# Mutating a minibinder against a Chromadorea EF-hand protein

The target is an EF-hand domain-containing protein from Chromadorea.

Target sequence: MSHFTEADLKKIYDANDVDGNGLFDLAETKKAYAQLGAHAKHIDNFEAEFNKRAKDGHISFDDFKHFAVLQ

Starting binder sequence: SLRRLLRRIERALRAMVREVERVQGMPRVDPELRRRLQSKSDLYVAQFQRGDARDERLAEEALGNVQRLLAVAQEAEAEARAAQ

Co-folded model of the target and the binder:
Amino acid sequence: MSHFTEADLKKIYDANDVDGNGLFDLAETKKAYAQLGAHAKHIDNFEAEFNKRAKDGHISFDDFKHFAVLQ
Amino acid sequence: SLRRLLRRIERALRAMVREVERVQGMPRVDPELRRRLQSKSDLYVAQFQRGDARDERLAEEALGNVQRLLAVAQEAEAEARAAQ
């Protein structure tokens, strides 16, 4: 699909959101990121990019947007 | 009141911690789900201990988060028991 929207990203994010709170630790973020396929941004140091945004070892959907290429 | 909500959160946290601990002892539950439940349980305990719920709106949100994780843990236990 040539169009990958925020709504498309949210579907992937929500499918990985175990308790519906919208907060992901590093492992959860890696799992969701792997599901982005061609829509994943290239990231040289994934843990560093995660840690820059994390609070208490967790990120939000707004943070997760920085890991995807959106239309 | 805020004090009343904080007492409710503490009780819910205790129930959540106990249920997540039970699930940790159940090998039929998906190991990744067990890890994610523990991670969230630790997060919610830490948030409560540091006093993050400073007003009624935040306390209601915190209570909801704890109750939802408890429900996920309970469902995981029920599914594992049904598979036996």

All structures and mutational effects here come from computation, not from experiment.

## The start of the binder's second helix

The first design changes the binder's Arg35 to Asn, replacing a side chain that forms a salt bridge with target Asp25. The predicted result is a loss in affinity, and the variant has no reliable placement on the target. Asparagine is short and neutral, so it probably cannot reach or compensate the carboxylate as arginine does. Arg35 stays.

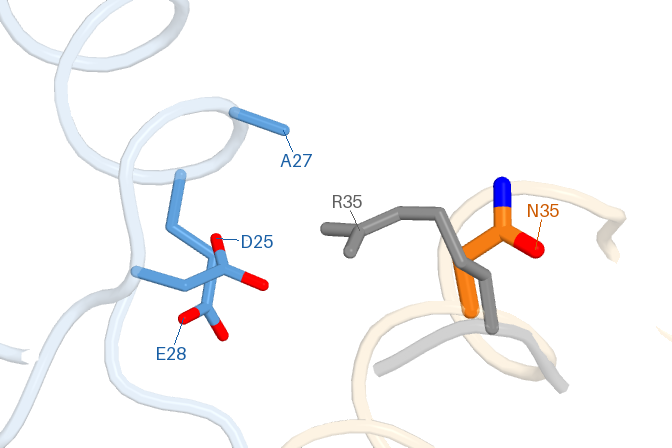
Arg35 to Asn beside target Asp25, Ala27 and Glu28, with the old side chain gray, the new one orange and target residues blue. Each close-up shows one of several predicted models, with close polar atoms joined by dashes; the description keeps to bonds found in a majority of the models.

Next is Leu33 to Lys, at a binder position that only grazes target Val18. With this mutation, binding should weaken. The model finds no convincing complex, which so marginal a contact hardly explains. Leucine may help hold the binder's own fold, or a charge may be unwelcome near the valine. The starting sequence remains the best design so far.

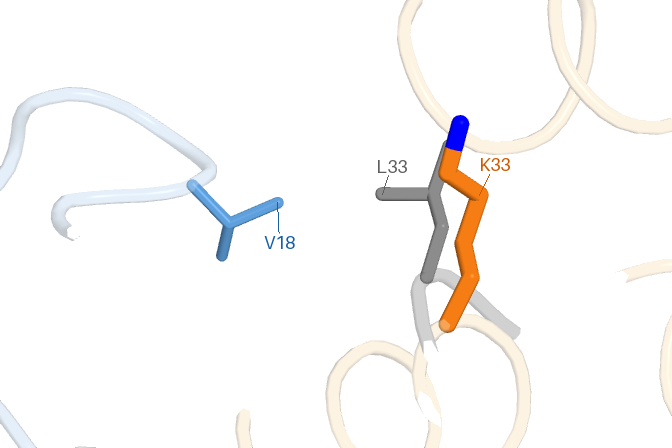
Leu33 to Lys, shown with target Val18.

## The middle of the second helix and its neighbors

Binder Leu43 rests against Asp56 and His58 in a target loop, and this design changes Leu43 to Val. The variant is predicted to be a much weaker binder than the best design so far, with no dependable binding mode. Both residues are hydrophobic, but valine is shorter, branches close to the backbone and is less comfortable in a helix. Leucine's reach probably matters here, and it is kept.

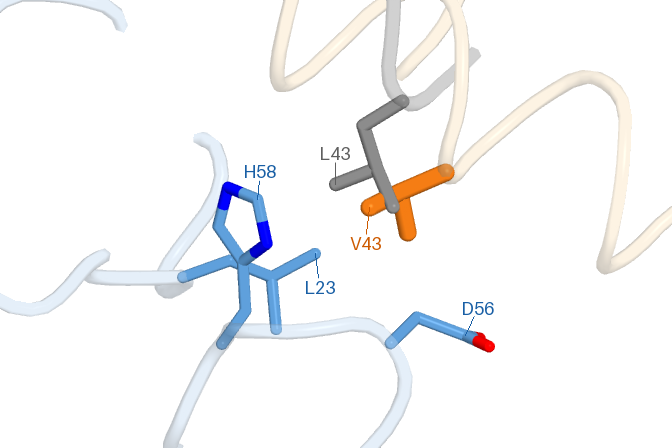
Leu43 to Val, with target Leu23, Asp56 and His58.

One residue along comes Tyr44 to Gln. The tyrosine hydrogen bonds to target Asp19 and Asn21 and lies against Asn21. Per the model, the mutation probably enhances recognition of the target by a wide margin, and Gln44 is carried forward.

The glutamine itself only brushes those residues, but its neighbors change their contacts. Binder Lys40 trades its salt bridge with target Asp19 for one with Glu28 and gains a hydrogen bond to His58, while binder Leu43 now also meets target Leu23. My reading is that, in this sequence, removing the ring lets the helix settle more favorably.

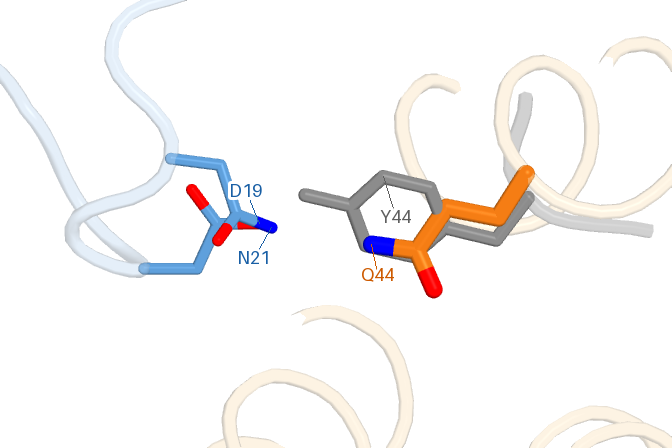
Tyr44 to Gln, with target Asp19 and Asn21.

The next design pairs Glu32 to Asp with Gln44 to Tyr. Binder Glu32 sits at the fringe of target Ala27, and Gln44 lightly touches Asp19 and Asn21. The pair is expected to lower affinity. Asp32 picks up a salt bridge with target Lys31, and the tyrosine recovers its hydrogen bonds and packing, so the new contacts do not explain the loss. It fits the earlier preference for glutamine, although Asp32 may contribute. Neither mutation is kept.

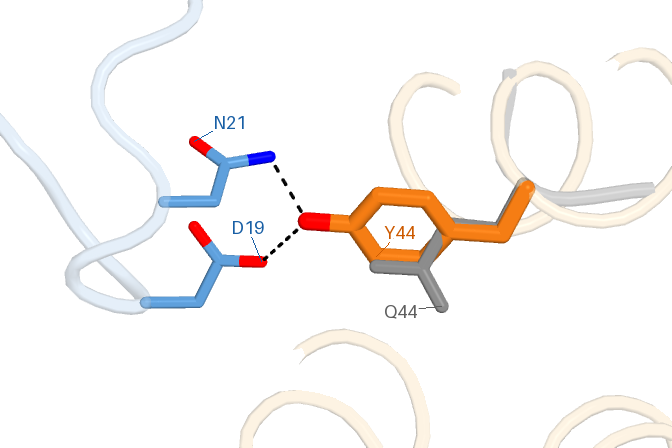
Gln44 to Tyr, with target Asp19 and Asn21.

Now Ser39 to Trp comes with Lys40 to Tyr. Binder Ser39 hydrogen bonds to target Asp25 and His58. Lys40 pairs with Glu28, hydrogen bonds to the Leu23 backbone and to His58, and leans on that histidine. Modelled against the target, this variant shows a large loss in affinity and no credible docked arrangement. The aromatic rings plausibly crowd a close polar junction while removing its positive charge, though I cannot divide the blame between them. Both are dropped.

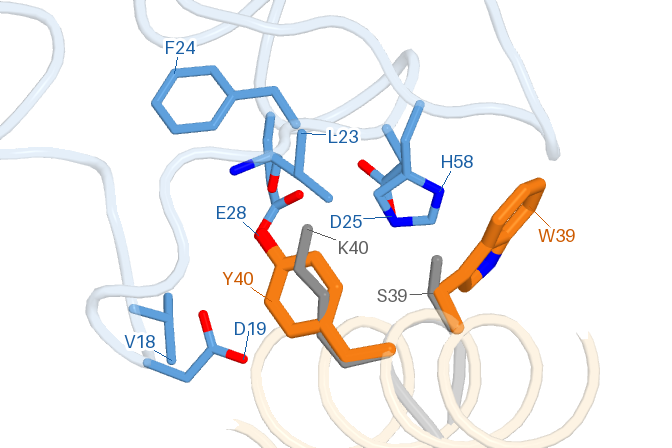
Ser39 to Trp and Lys40 to Tyr laid onto the earlier design's pose, near target Asp25, Glu28 and His58.

Val20 to Ile, at a site in the binder's first helix with no lasting target contact, is combined with Gln44 to Tyr, again replacing the light touch on Asp19 and Asn21. When these are applied, binding should weaken. Ile20 stays clear of the target and Tyr44 regains its old contacts, but Lys40 loses its hydrogen bond to His58 and Leu43 leaves Leu23. Both contacts arrived with glutamine, which suggests that the ring disturbs them in this background. The Gln44 design remains the best so far.

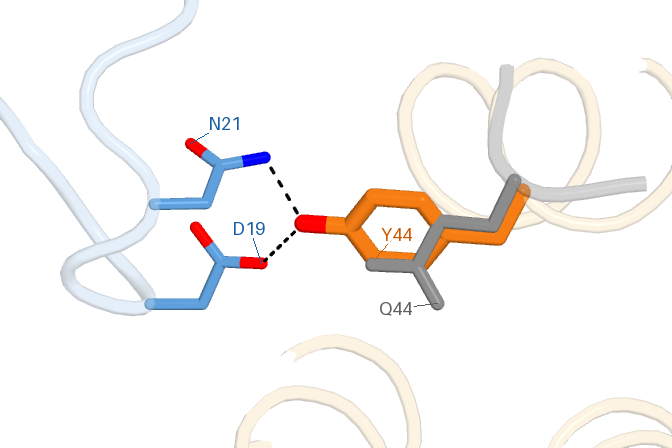
Gln44 to Tyr, drawn beside target Asp19 and Asn21.

## Across the second and third helices

Ser39 to Pro is tested with Leu69 to Ala. The serine bonds to target Asp25 and His58, while Leu69, on the binder's third helix, lies against target Asp19. This variant is predicted to bind far more weakly than the best design so far, and its position on the target is unresolved. Proline removes the hydroxyl and tends to break a helix, while alanine gives up most of leucine's surface. Either could be responsible, and neither is retained.

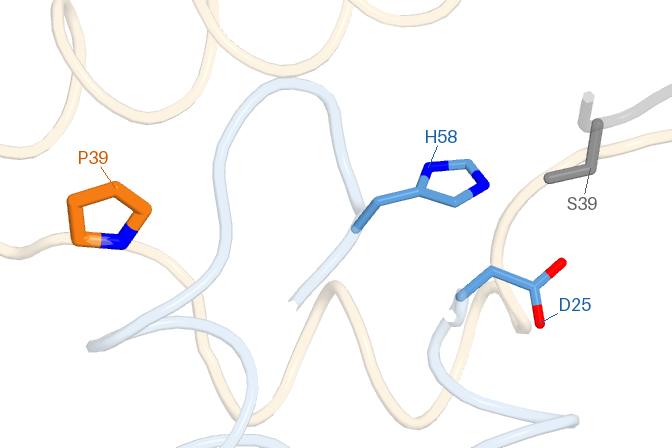
Ser39 to Pro laid onto the earlier design's pose, with target Asp25 and His58.

Arg34 to Lys and Val66 to Ile alter binder positions that make no persistent contact with the target. Per the model, they probably leave recognition essentially intact. The new side chains do not engage the target either, and each preserves the character of the one it replaces, which probably explains the tolerance. The best design so far is unchanged.

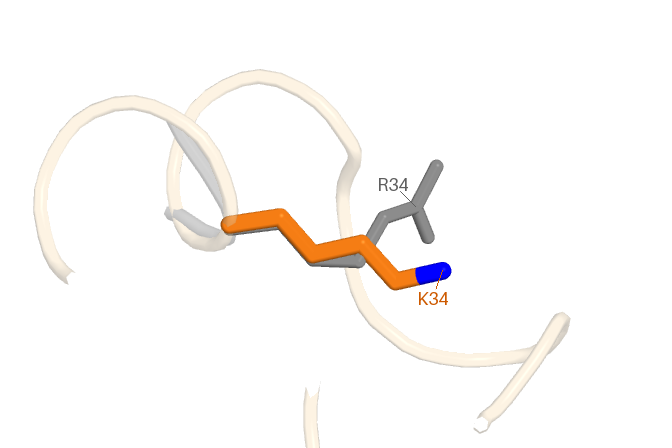
Arg34 to Lys, with no target residue near enough to draw.

The following design makes Lys40 to Met and Leu69 to Asn. The lysine links target Glu28, His58 and the Leu23 backbone, and the leucine covers Asp19. Together these mutations are expected to lower affinity sharply, and no trustworthy complex emerges. Methionine has roughly lysine's shape but cannot form its salt bridge or donate its hydrogen bonds. Asparagine offers less nonpolar surface than leucine. Both are plausible costs, and both mutations are discarded.

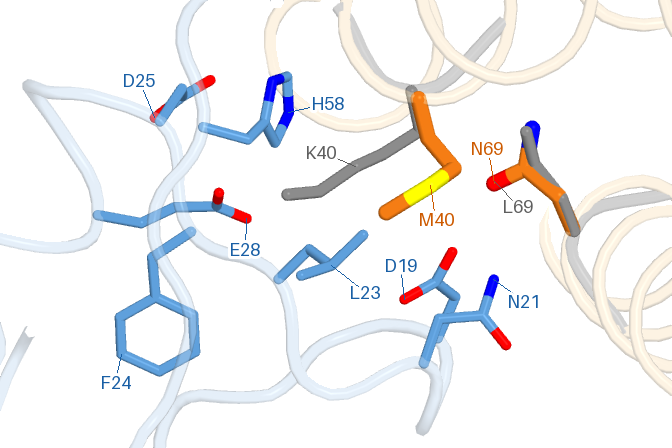
Lys40 to Met and Leu69 to Asn laid onto the earlier design's pose, near target Asp19, Leu23, Glu28 and His58.

Arg36 to His is paired with Ser39 to Ile. Binder Arg36 lies across target Val18 and Glu28 and forms a salt bridge with the glutamate, though it also sits near the positive Lys31. Ser39 bonds to Asp25 and His58. The computed result is a large loss in affinity, without a well-defined binding mode. Histidine is shorter and mostly neutral, and isoleucine adds bulk with no hydroxyl. Any relief of repulsion from Lys31 seems to be outweighed, so the original residues stay.

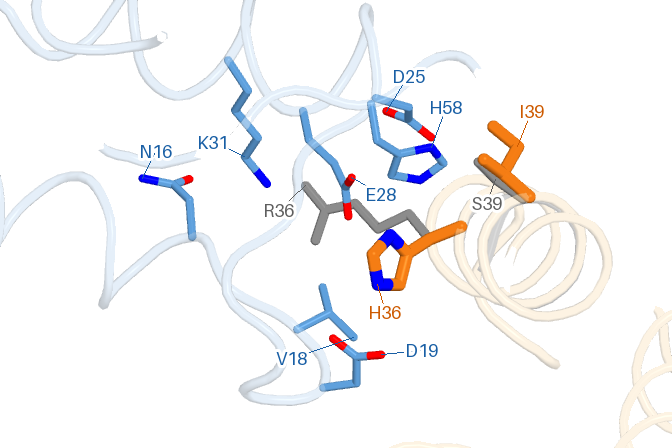
Arg36 to His and Ser39 to Ile laid onto the earlier design's pose, near target Val18, Asp25, Glu28, Lys31 and His58.

Lys40 to Arg changes the binder residue lodged among target Leu23, Glu28 and His58, and the accompanying Ser41 to Tyr changes one with no regular target contact. With both applied, binding should weaken greatly. The model cannot place this variant with any certainty, even though the positive charge survives. Arginine's broad head may not fit where lysine's amine does, or the new tyrosine may interfere. Neither goes forward.

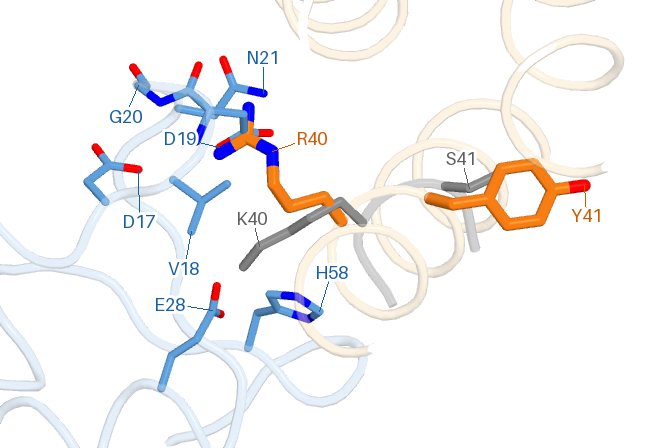
Lys40 to Arg and Ser41 to Tyr laid onto the earlier design's pose, near target Asp19, Asn21, Glu28 and His58.

Leu43 to Val returns, now with Val72 to Gln. In the best design so far, Leu43 nestles against target Leu23, Asp56 and His58, and Val72 touches Asp19. The variant is predicted to be a much weaker binder, again with no reliable placement. Val43 alone had a similarly large predicted cost in the starting sequence and could account for this, so we learn little about Gln72. Both are left behind.

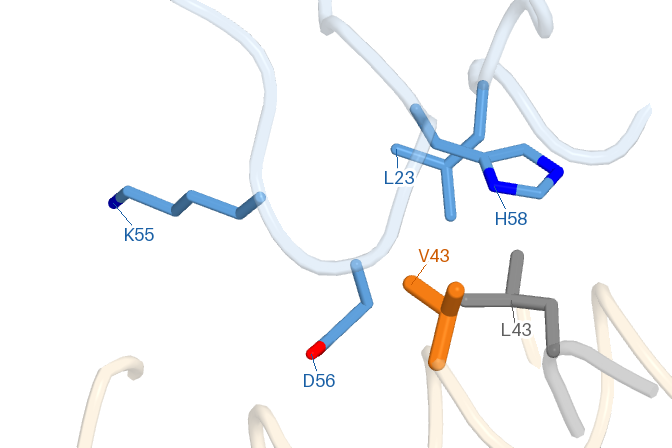
Leu43 to Val, with target Leu23, Lys55, Asp56 and His58.

## The edges facing target Asp56 and Asn21

This design combines Arg50 to His with Asn65 to Thr. Binder Arg50 forms a salt bridge with target Asp56, close to the like-charged Lys55, and Asn65 rests on target Asn21. Per the model, the pair probably impairs recognition severely, and no convincing complex forms. Histidine would likely give up the salt bridge, and branched threonine may sit poorly against Asn21. Their effects cannot be separated, and neither is kept.

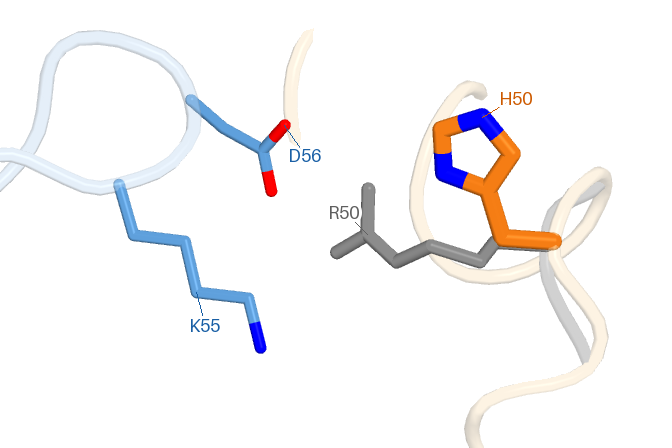
Arg50 to His laid onto the earlier design's pose, with target Lys55 and Asp56.

Next come Ala46 to Arg on the binder's second helix and Glu60 to Arg on its third. Neither original residue has a consistent target contact. The pair is expected to raise affinity, and both mutations are carried forward.

Arg46 reaches target Asp56, forming a salt bridge and a hydrogen bond to its backbone, and the backbone of binder Asn65 gains a hydrogen bond to target Asn21. Arg46 is the obvious candidate for the gain. However, Arg60, while making no steady contact, also makes the binder more positive toward an acidic surface, and neither mutation is tested alone.

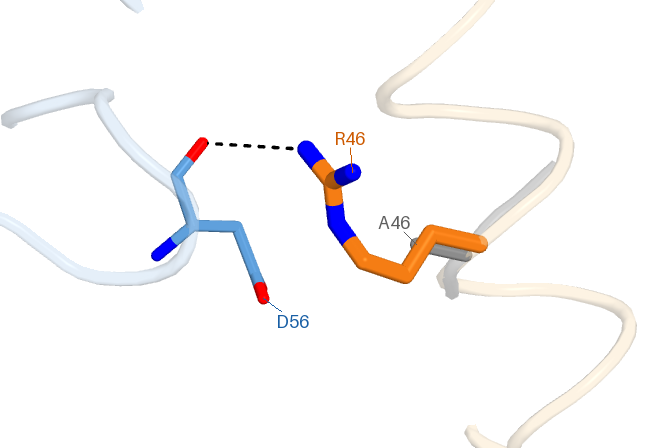
Ala46 to Arg, with target Asp56.

On that background, Gln44 to Tyr is combined with Asn65 to Lys. The glutamine skims target Asp19 and Asn21, while Asn65 rests on Asn21 and bonds to it through the backbone. The modelled outcome is a gain in affinity, and both mutations are kept.

Tyr44 again hydrogen bonds to Asp19 and Asn21 and lies against Asn21, and Lys65 preserves the contacts of the asparagine. Lys40 adds packing on target Val18, while Arg46 loses its bond to the Asp56 backbone. This time, the bond from Lys40 to His58 and the contact between Leu43 and Leu23 both survive alongside tyrosine. The new background may accommodate the ring better, or Lys65 may offset a remaining cost.

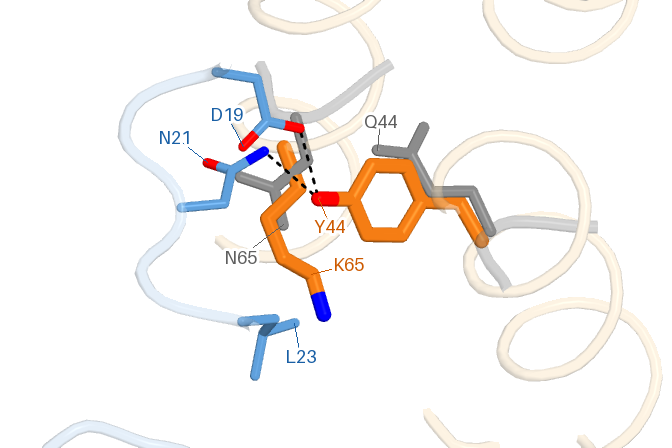
Gln44 to Tyr and Asn65 to Lys, with target Asp19, Asn21 and Leu23.

## What the target wants from a binder

That last design is the best overall, predicted to bind far better than the start through a confidently modelled interface. Position 44 is tyrosine once more, so the net mutations are Ala46 to Arg, Glu60 to Arg and Asn65 to Lys.

Final binder sequence: SLRRLLRRIERALRAMVREVERVQGMPRVDPELRRRLQSKSDLYVRQFQRGDARDERLAREALGKVQRLLAVAQEAEAEARAAQ

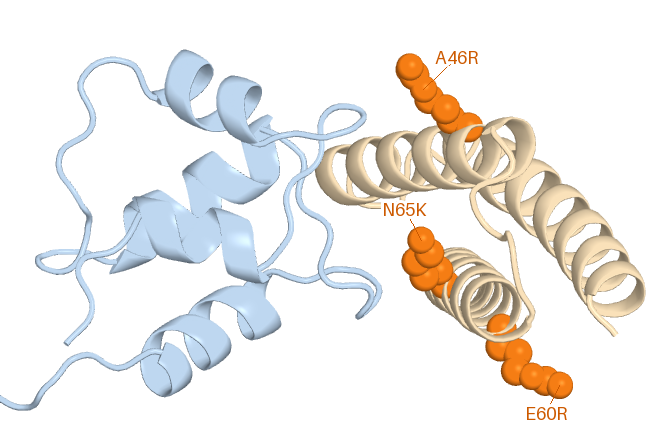
The final complex, with the target pale blue, the binder pale orange and side chains that differ from the start as orange spheres.

The predictions favor a helix that presents long, positive side chains to the target's carboxylates: binder Arg35 to Asp25, Arg36 and Lys40 to Glu28, and Arg50 to Asp56, against which Arg46 also packs. Among these, they favor a small hydroxyl at position 39 for target Asp25 and His58, and a full-length leucine at 43 for Leu23, Asp56 and His58. On the third helix, Lys65 and Arg68 engage target Asn21, while nonpolar Leu69 and Val72 cover Asp19. Position 44 depends on context, with glutamine favored early and tyrosine accepted alongside the three net mutations.

The predictions argue most directly against asparagine at 35, lysine at 33 and valine at 43. From paired mutations, they also caution against bulk or proline at 39, replacing Lys40 even with arginine, histidine at 36 or 50, and shortening Leu69. Throughout, they favor side chains that preserve the fit around Lys40 and Leu43, since extra hydrogen bonds elsewhere do not guarantee stronger predicted binding.